User: I have an antibody Fv and its target, the small subunit of acetolactate synthase from Kytococcus.

Target: MKRHALSVTAENHPGVLTKVCGLFATRDANIQYLAAAPTLQKGVSHMTIVVRANDQFDVEDLITHVEQVPHVVAVEAIDDVDAVATELQTTADRAPRTVGSLTQRAF

Starting Fv: VH: EVQLVESGGGLVQPGGSLRLSCAASGFKIRTRTMHWVRQAPGKGLEWVSAILTGKGITYYADSVKGRFTISRDNSKNTLYLQMNSLRAEDTAVYYCARNFAGVGASFGTFDVWGQGTLVTVSS VL: DIQMTQSPSSLSASVGDRVTITCQASQDISNRLNWYQQKPGKAPKLLIYDASKLHTGVPSRFSGSGSGTDFTFTISSLQPEDIATYYCQQYYSLPLTFGQGTKVEIK

Here is the predicted structure of the unmutated complex.
């Protein structure tokens, strides 16, 4: 199992995030981290997606299909997946949690 | 190893044309936003142009708009800058640069640079 | 266009000295500021992005701080290999613009 990370820039529109995430599911890629936030450009948002997938996963094929989703402006492959995952995990660790009602399992 | 290598610089007269190439290795150029940045001799850095992934939306500095064209050939893993109607003030070392990709929007951060190629526009 | 003004234009310091360079933007750019090092005859190299984040592989003696219009770049203990010109650069809006550079020399 290997991790891959993508940076996706898209216009704000209902269903864009759903369509992008669905492309991972059809390729047996498990989304480990997902963060989405508005950019400084009005009406444009950025998504960072880290996936875990098997050796047959074709990240270039995925990028091609994500680029074709309506309202997606750009898709970029991230070199340092471990750095991105660490940054996203640090944010998750700061979030308050109810003691005893959560497991240590990630998704 | 990620590497960018520019070529195609040289001496050209005002009004002339030149095409710069930037060969990429260690990554697929189609997966990253790419830029051209120039530096006049003894001067600072000036952003020239960008090309995004996917449909390849392009941006240009006002000083070159209408005269320069950024493009890429994904099958050759190469970025290009076509420069037309050249002027003396276009004299510079031209660098290709790769846009950083990480958490958040980072358009305009240059994580890998080539060695540069010199363009001299002189009568 | 956003003008970036660096101070000083040049400086000389001894090995081991703390070096400080400032960069002022002509308008609020949030934290959208990068620092680059350019050694003589070489291409620039990214040191710091988002005002304060150290790029992978950059020695910890380099640091950055600031937000809004006023930014600071620091070398905690100057080394002989740090002889270079340093540039700040904003990416808040197009056109992307650089400071005029600060040349750092050893006494």
């Amino acid at each position: 199992m290997k991790r891959h990370a993508l940076s996706v820039t898209a216009e704000n529109h209902p269903g864009v995030l759903t369509k992008v995430c669905g492309l991972f599911a059809t390729r047996d890629a498990n989304i480990q981290y997902l963060a989405a936030a508005p950019t400084l450009q009005k009406g444009v948002s950025h998504m960072t997606i880290v996936v875990r997938a098997n050796d047959q996963f074709d990240v270039e094929d995925l990028i091609t299909h994500v680029e074709q989703v309506p309202h997606v402006v750009a898709v970029e492959a991230i070199d340092d997946v471990d750095a991105v995952a660490t940054e996203l995990q640090t944010t998750a660790d700061r979030a308050p949690r109810t003691v005893g009602s959560l497991t240590q399992r990630a998704f | 190893e990620v590497q960018l290598v520019e070529s195609g610089g040289g001496l050209v007269q005002p009004g002339g044309s030149l095409r710069l190439s930037c060969a990429a290795s260690g990554f697929k150029i189609r997966t990253r936003t790419m830029h051209w940045v120039r530096q006049a001799p003894g001067k600072g850095l000036e952003w020239v142009s960008a090309i995004l992934t996917g449909k390849g939306i392009t941006y240009y500095a006002d000083s070159v708009k209408g005269r320069f064209t950024i493009s890429r050939d994904n099958s050759k893993n190469t970025l290009y800058l076509q420069m037309n109607s050249l002027r003396a003030e276009d004299t510079a070392v031209y660098y290709c640069a790769r846009n950083f990709a990480g958490v958040g929007a980072s358009f305009g951060t240059f994580d890998v640079w080539g060695q540069g190629t010199l363009v001299t526009v002189s009568s | 266009d956003i003008q970036m003004t660096q101070s000083p234009s040049s400086l000389s310091a001894s090995v081991g000295d703390r070096v400080t360079i400032t960069c002022q933007a002509s308008q609020d750019i949030s934290n959208r500021l990068n620092w680059y090092q350019q050694k003589p005859g070489k291409a620039p190299k990214l040191l710091i992005y988002d005002a304060s984040k150290l790029h992978t592989g950059v020695p910890s003696r380099f640091s950055g701080s600031g937000s809004g219009t006023d930014f600071t770049f620091t070398i905690s203990s100057l080394q002989p290999e740090d002889i270079a010109t340093y540039y700040c650069q904003q990416y808040y809006s197009l056109p992307l613009t650089f400071g005029q550079g600060t040349k750092v020399e050893i006494k």

Where do they meet?

Model: The site centres on the target's strand from V73 to A77 and the loop after it, I78 to D80. One helix contributes E60, I63, T64 and E67, and another V84, E87 and L88. VH makes most of the contacts with this largely acidic surface, while VL reaches L40, D80 and E87.

Numbering is sequential along each chain. Binder residues carry VH or VL, and the rest are the target's. All structures here, and all verdicts on whether binding rises, falls or holds, are computed rather than measured.

User: Does the VH R30→Y/VH I57→L candidate retain less affinity than the starting design?

Model: Yes, it is predicted to retain far less. VH R30, in CDR-H1, forms a salt bridge with E67 and a hydrogen bond to T64, whereas VH I57, in CDR-H2, only grazes V73. The candidate has no reliable pose. Losing a positive charge beside an acidic helix is the likelier cause, but the mutations are not tested apart.

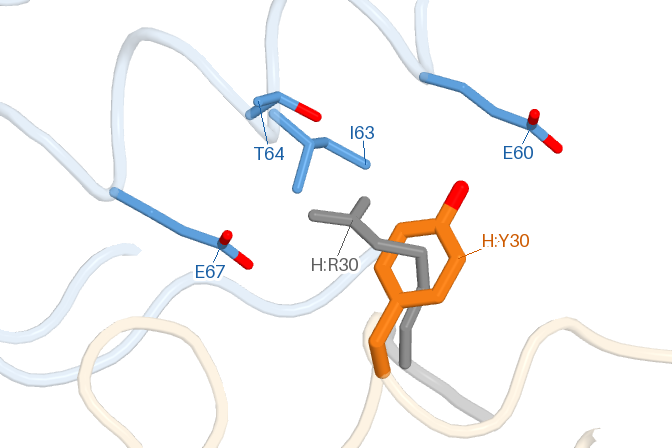
VH R30→Y beside the target's E60, I63, T64 and E67, with the old side chain gray, the new one orange and target residues blue. The close-ups each come from a single predicted structure, whose polar contacts are dashed; the discussion ignores those that don't recur across predictions.

User: How would VH L52→P change engagement with the target?

Model: It is expected to weaken engagement sharply. VH L52, in CDR-H2, rests against A74 on the central strand, and with proline the complex cannot be modelled confidently. Proline shortens the hydrophobic reach and constrains the backbone, which may also displace VH T53 and VH G54, both hydrogen-bonded to the target.

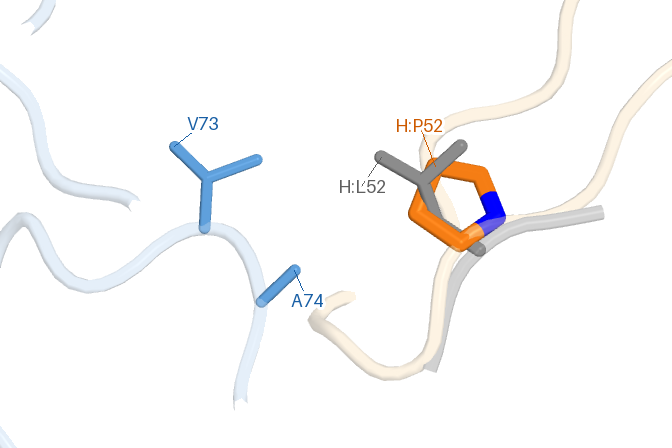
VH L52→P near the target's V73 and A74.

User: Is VH G102→E an improvement or a regression?

Model: A large predicted regression. VH G102, in CDR-H3, just brushes H46, I78 and V84, and the glutamate version finds no convincing placement. There may be little room for a side chain here, and a negative charge is a poor match for hydrophobic neighbours and the nearby E87.

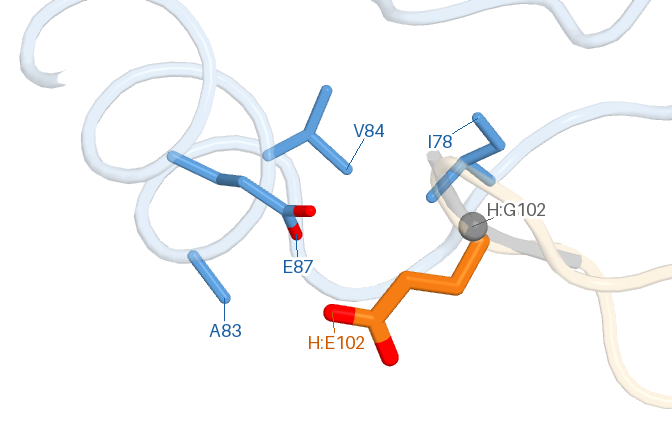
VH G102→E among the target's I78, A83, V84 and E87.

User: How would you describe the impact of VH T31→H?

Model: Positive, by the prediction, so this candidate becomes the running best. VH T31, in CDR-H1, lies against I63 and A77 and shares a backbone hydrogen bond with A77. Histidine keeps all that and also reaches E60, packing against it and hydrogen-bonding to it. The larger ring probably fills this space better.

Nearby, VH R30 gains a salt bridge with E60 and loses its bond to T64. A close approach between the like charges of VH D111 and D79 also disappears.

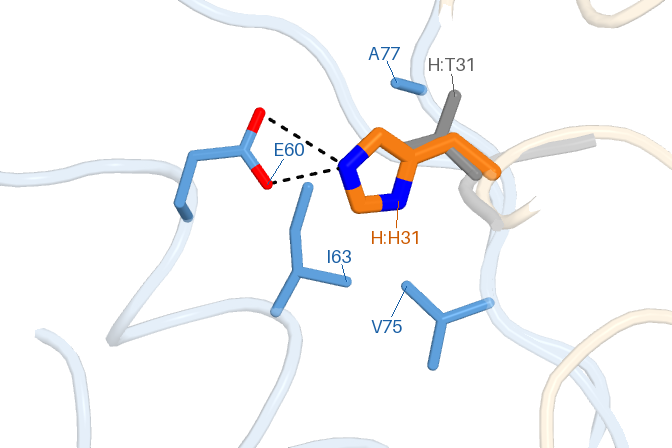
VH T31→H with the target's E60, I63, V75 and A77.

User: Briefly, how does VH R32→V/VL Y92→W change binding?

Model: It erodes predicted binding severely. VH R32, in CDR-H1, has formed salt bridges with E76 and D79 and a hydrogen bond to the A77 backbone. VL Y92, in CDR-L3, leans on L40. No trustworthy pose emerges for the pair. Valine cannot replace arginine's polar interactions, though the bulkier tryptophan could share the blame.

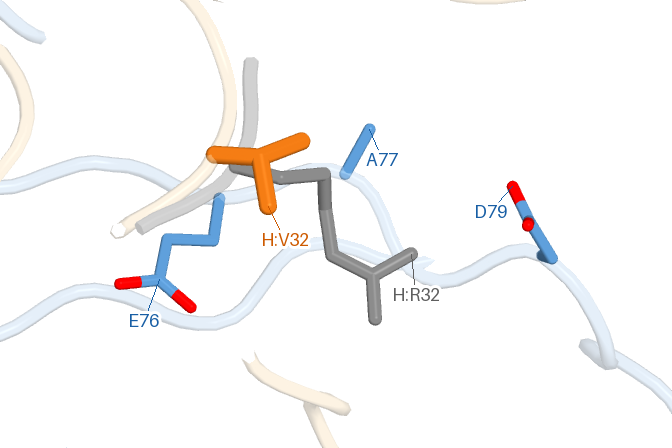
VH R32→V facing the target's E76, A77 and D79.

User: Does VH R98→K retain less affinity than the running best?

Model: Yes, much less in the computation. VH R98, at the base of CDR-H3, makes a salt bridge with D79, and the lysine candidate cannot be placed with confidence. Since the charge is preserved, arginine's reach or its flat, hydrogen-bonding guanidinium group probably matters too.

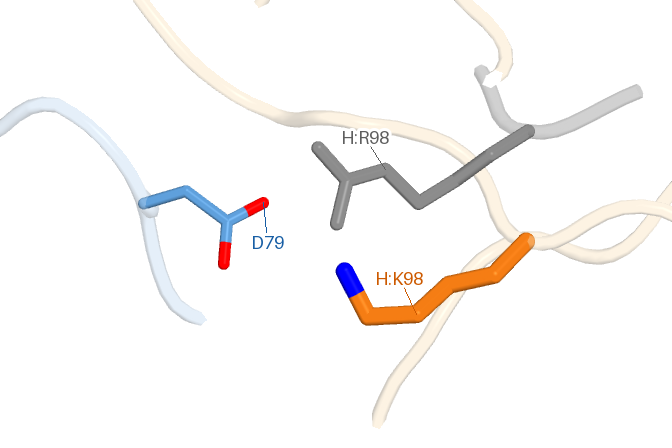
VH R98→K opposite the target's D79.

User: How would VH R98→Y/VL Y91→F change engagement?

Model: Modelled engagement becomes far weaker. Tyrosine cannot make VH R98's salt bridge with D79, and the pose is again uncertain. VL Y91, in CDR-L3, has no stable target contact to lose. The lysine result makes the missing arginine a plausible explanation, although a contribution from the VL mutation cannot be excluded.

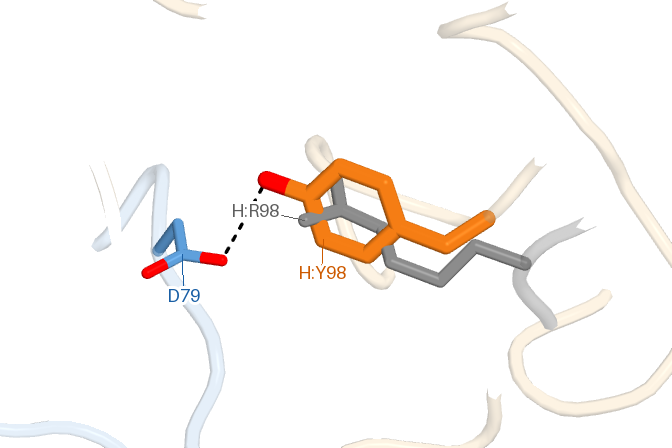
VH R98→Y opposite the target's D79.

User: Is VH H31→F/VH K55→R an improvement or a regression?

Model: A predicted improvement, and both mutations pass into the running best. VH F31 keeps the packing against E60 and I63 and the backbone bond with A77, giving up histidine's hydrogen bond to E60 and its packing on A77. In CDR-H2, VH K55 has no lasting contact, but arginine reaches the backbone of V72 with a hydrogen bond. VH R30 regains T64 and drops its bridge with E60.

Histidine's bond to E60 thus appears dispensable, and ring packing may be what suits that spot. Neither mutation can be credited alone.

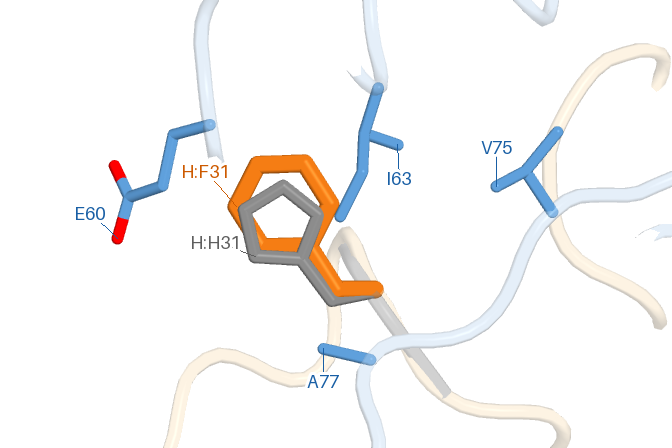
VH H31→F with the target's E60, I63, V75 and A77.

User: What is the impact of VH R55→I?

Model: Strongly negative, according to the prediction. Isoleucine packs against V73 but cannot make arginine's hydrogen bond to the V72 backbone. VH T53 also loses its bond to the V75 backbone. The branched side chain may shift CDR-H2 along the strand, costing more than the new hydrophobic contact returns.

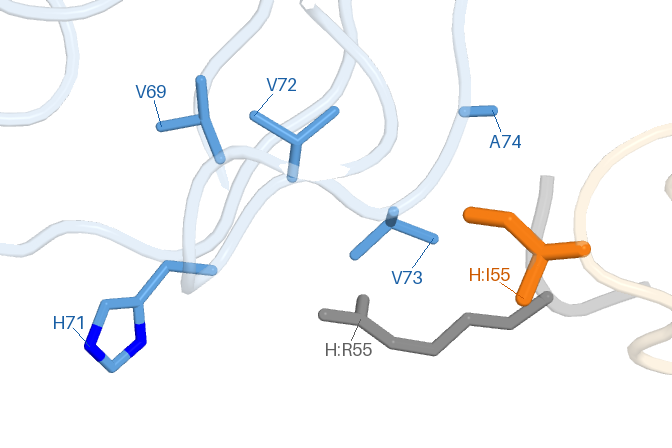
VH R55→I near the target's V69, H71, V72, V73 and A74.

User: What does VH R32→P do to binding?

Model: It is expected to erode binding badly. In the running best, VH R32 holds a salt bridge with D79, and with proline no dependable pose remains. Like valine, proline removes the charge. It may also distort the backbone right beside the bond between VH F31 and A77.

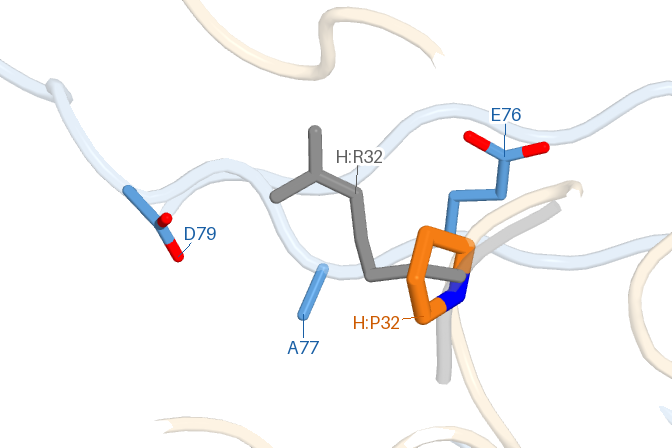
VH R32→P, laid onto the earlier design's pose, with the target's E76, A77 and D79.

User: Does VH A101→G/VL Y92→H retain less affinity than the running best?

Model: Yes, far less is predicted. VH A101, in CDR-H3, sits against I78, and VL Y92 against L40. The candidate's placement is unresolved. Glycine removes a methyl group and loosens the loop, while histidine offers leucine a smaller, more polar ring. Either or both could account for the loss.

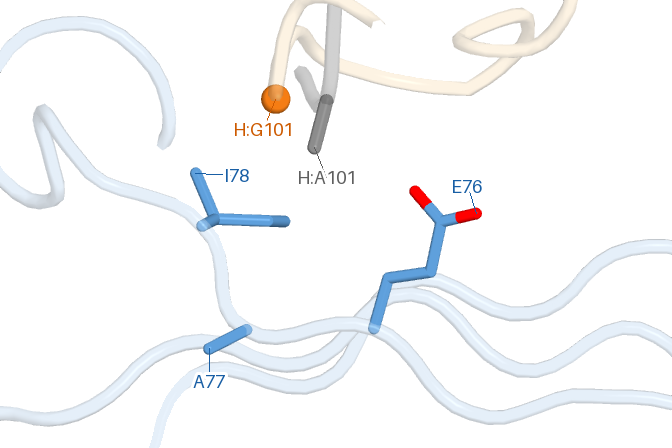
VH A101→G beside the target's E76, A77 and I78.

User: How would VH R55→G/VL Y91→E change engagement?

Model: It weakens predicted engagement. Glycine gives up VH R55's bond to the V72 backbone, and glutamate loses the faint touch that VL Y91 now has with L40. Neither new residue settles into a target contact. This fits a preference for arginine at VH position 55, though adding negative charge near an acidic target may also hurt.

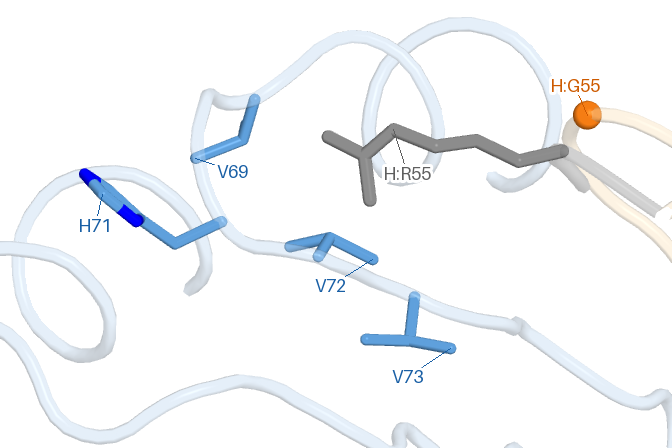
VH R55→G near the target's V69, H71, V72 and V73.

User: Is VH T33→S an improvement or a regression?

Model: Neither; it is modelled about on par, and the running best keeps threonine. VH T33, in CDR-H1, hydrogen-bonds to E76. Serine preserves that bond and adds one from its backbone, and VH N99 also bonds to E76. The shared hydroxyl seems sufficient, and the extra bonds bring no clear benefit.

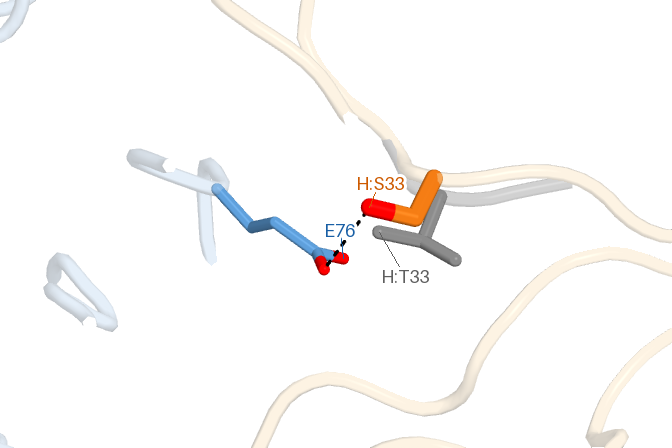
VH T33→S beside the target's E76.

User: How would you describe the impact of VH S106→H?

Model: Positive in the prediction, making this the running best. Neither serine nor histidine at this CDR-H3 position has a persistent target contact, but the backbone of VH G104 gains a hydrogen bond to T48. Histidine may favor a loop shape that brings VH G104 closer; direct contacts do not explain the gain.

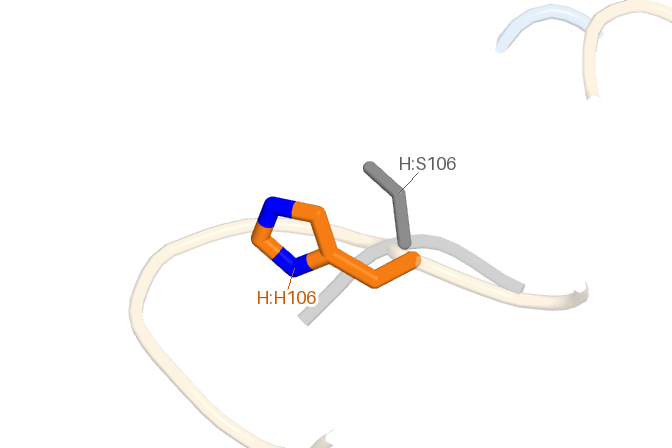
VH S106→H, with no target residue close enough to be drawn.

User: Briefly, how does VH G54→S change binding?

Model: It leaves expected binding about as is, so glycine stays. VH G54, in CDR-H2, bonds to E67 through its backbone. Serine instead uses its side chain, hydrogen-bonding to E67 and the V75 backbone and packing against E67. A small polar residue apparently fits, without a clear advantage.

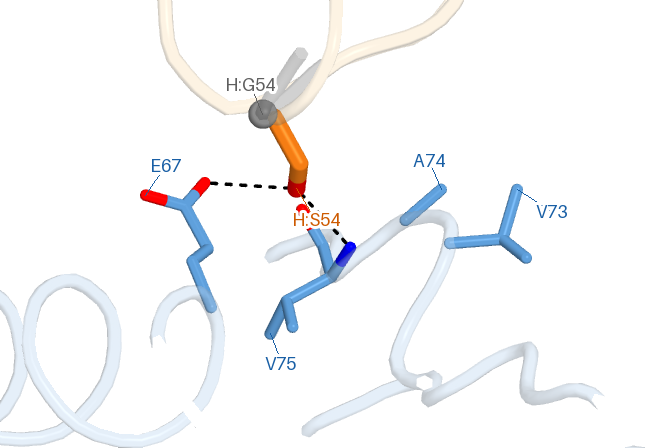
VH G54→S with the target's E67, V73, A74 and V75.

User: Which design comes out best overall?

Model: The one carrying VH T31→F/VH K55→R/VH S106→H. Its predicted binding is far better than the start's, and its interface is modelled with confidence.

Final Fv: VH: EVQLVESGGGLVQPGGSLRLSCAASGFKIRFRTMHWVRQAPGKGLEWVSAILTGRGITYYADSVKGRFTISRDNSKNTLYLQMNSLRAEDTAVYYCARNFAGVGAHFGTFDVWGQGTLVTVSS VL: DIQMTQSPSSLSASVGDRVTITCQASQDISNRLNWYQQKPGKAPKLLIYDASKLHTGVPSRFSGSGSGTDFTFTISSLQPEDIATYYCQQYYSLPLTFGQGTKVEIK

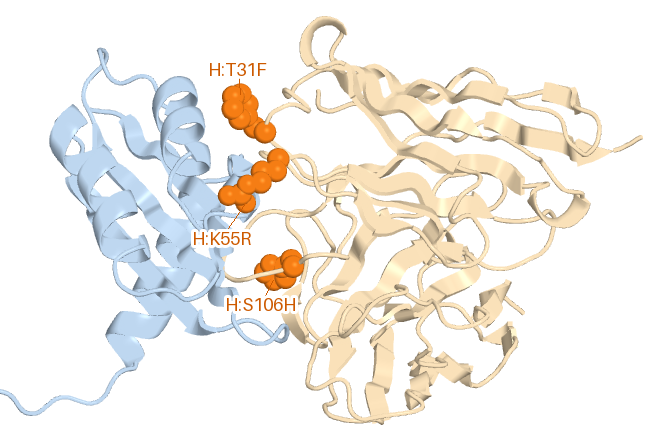
The final complex, with the target pale blue, the binder pale orange and side chains that differ from the start as orange spheres.

User: What does this target want from a binder?

Model: The predictions favor positive charge facing its acidic residues. In the final design, VH R32 and VH R98 pair with D79, VH R30 with E67, VH K28 with E60 and VL K53 with E87. At VH position 98, even lysine is a poor substitute.

Along the central strand, they favor a ring at VH position 31, packing on E60 and I63 while its backbone bonds to A77, a small hydroxyl residue at VH 33 for E76, leucine at VH 52 against A74, and glycine or serine at VH 54. Arginine is preferred at VH 55, although its bond to V72 is not among the final contacts.

In CDR-H3, the favored design keeps VH G102, sets VH A101 against I78 and VH V103 against V84, E87 and L88, and has VH H106 away from the target, with the VH G104 backbone bonding to H46 and T48. VL R32 and VL Y92 cover L40.

The predictions argue against replacing the arginines facing D79, and against proline at VH 32 or 52, glutamate at VH 102 and isoleucine at VH 55. Changes to VH R30, VH A101, VL Y91 and VL Y92 also deserve caution, though they fare poorly only in paired mutations.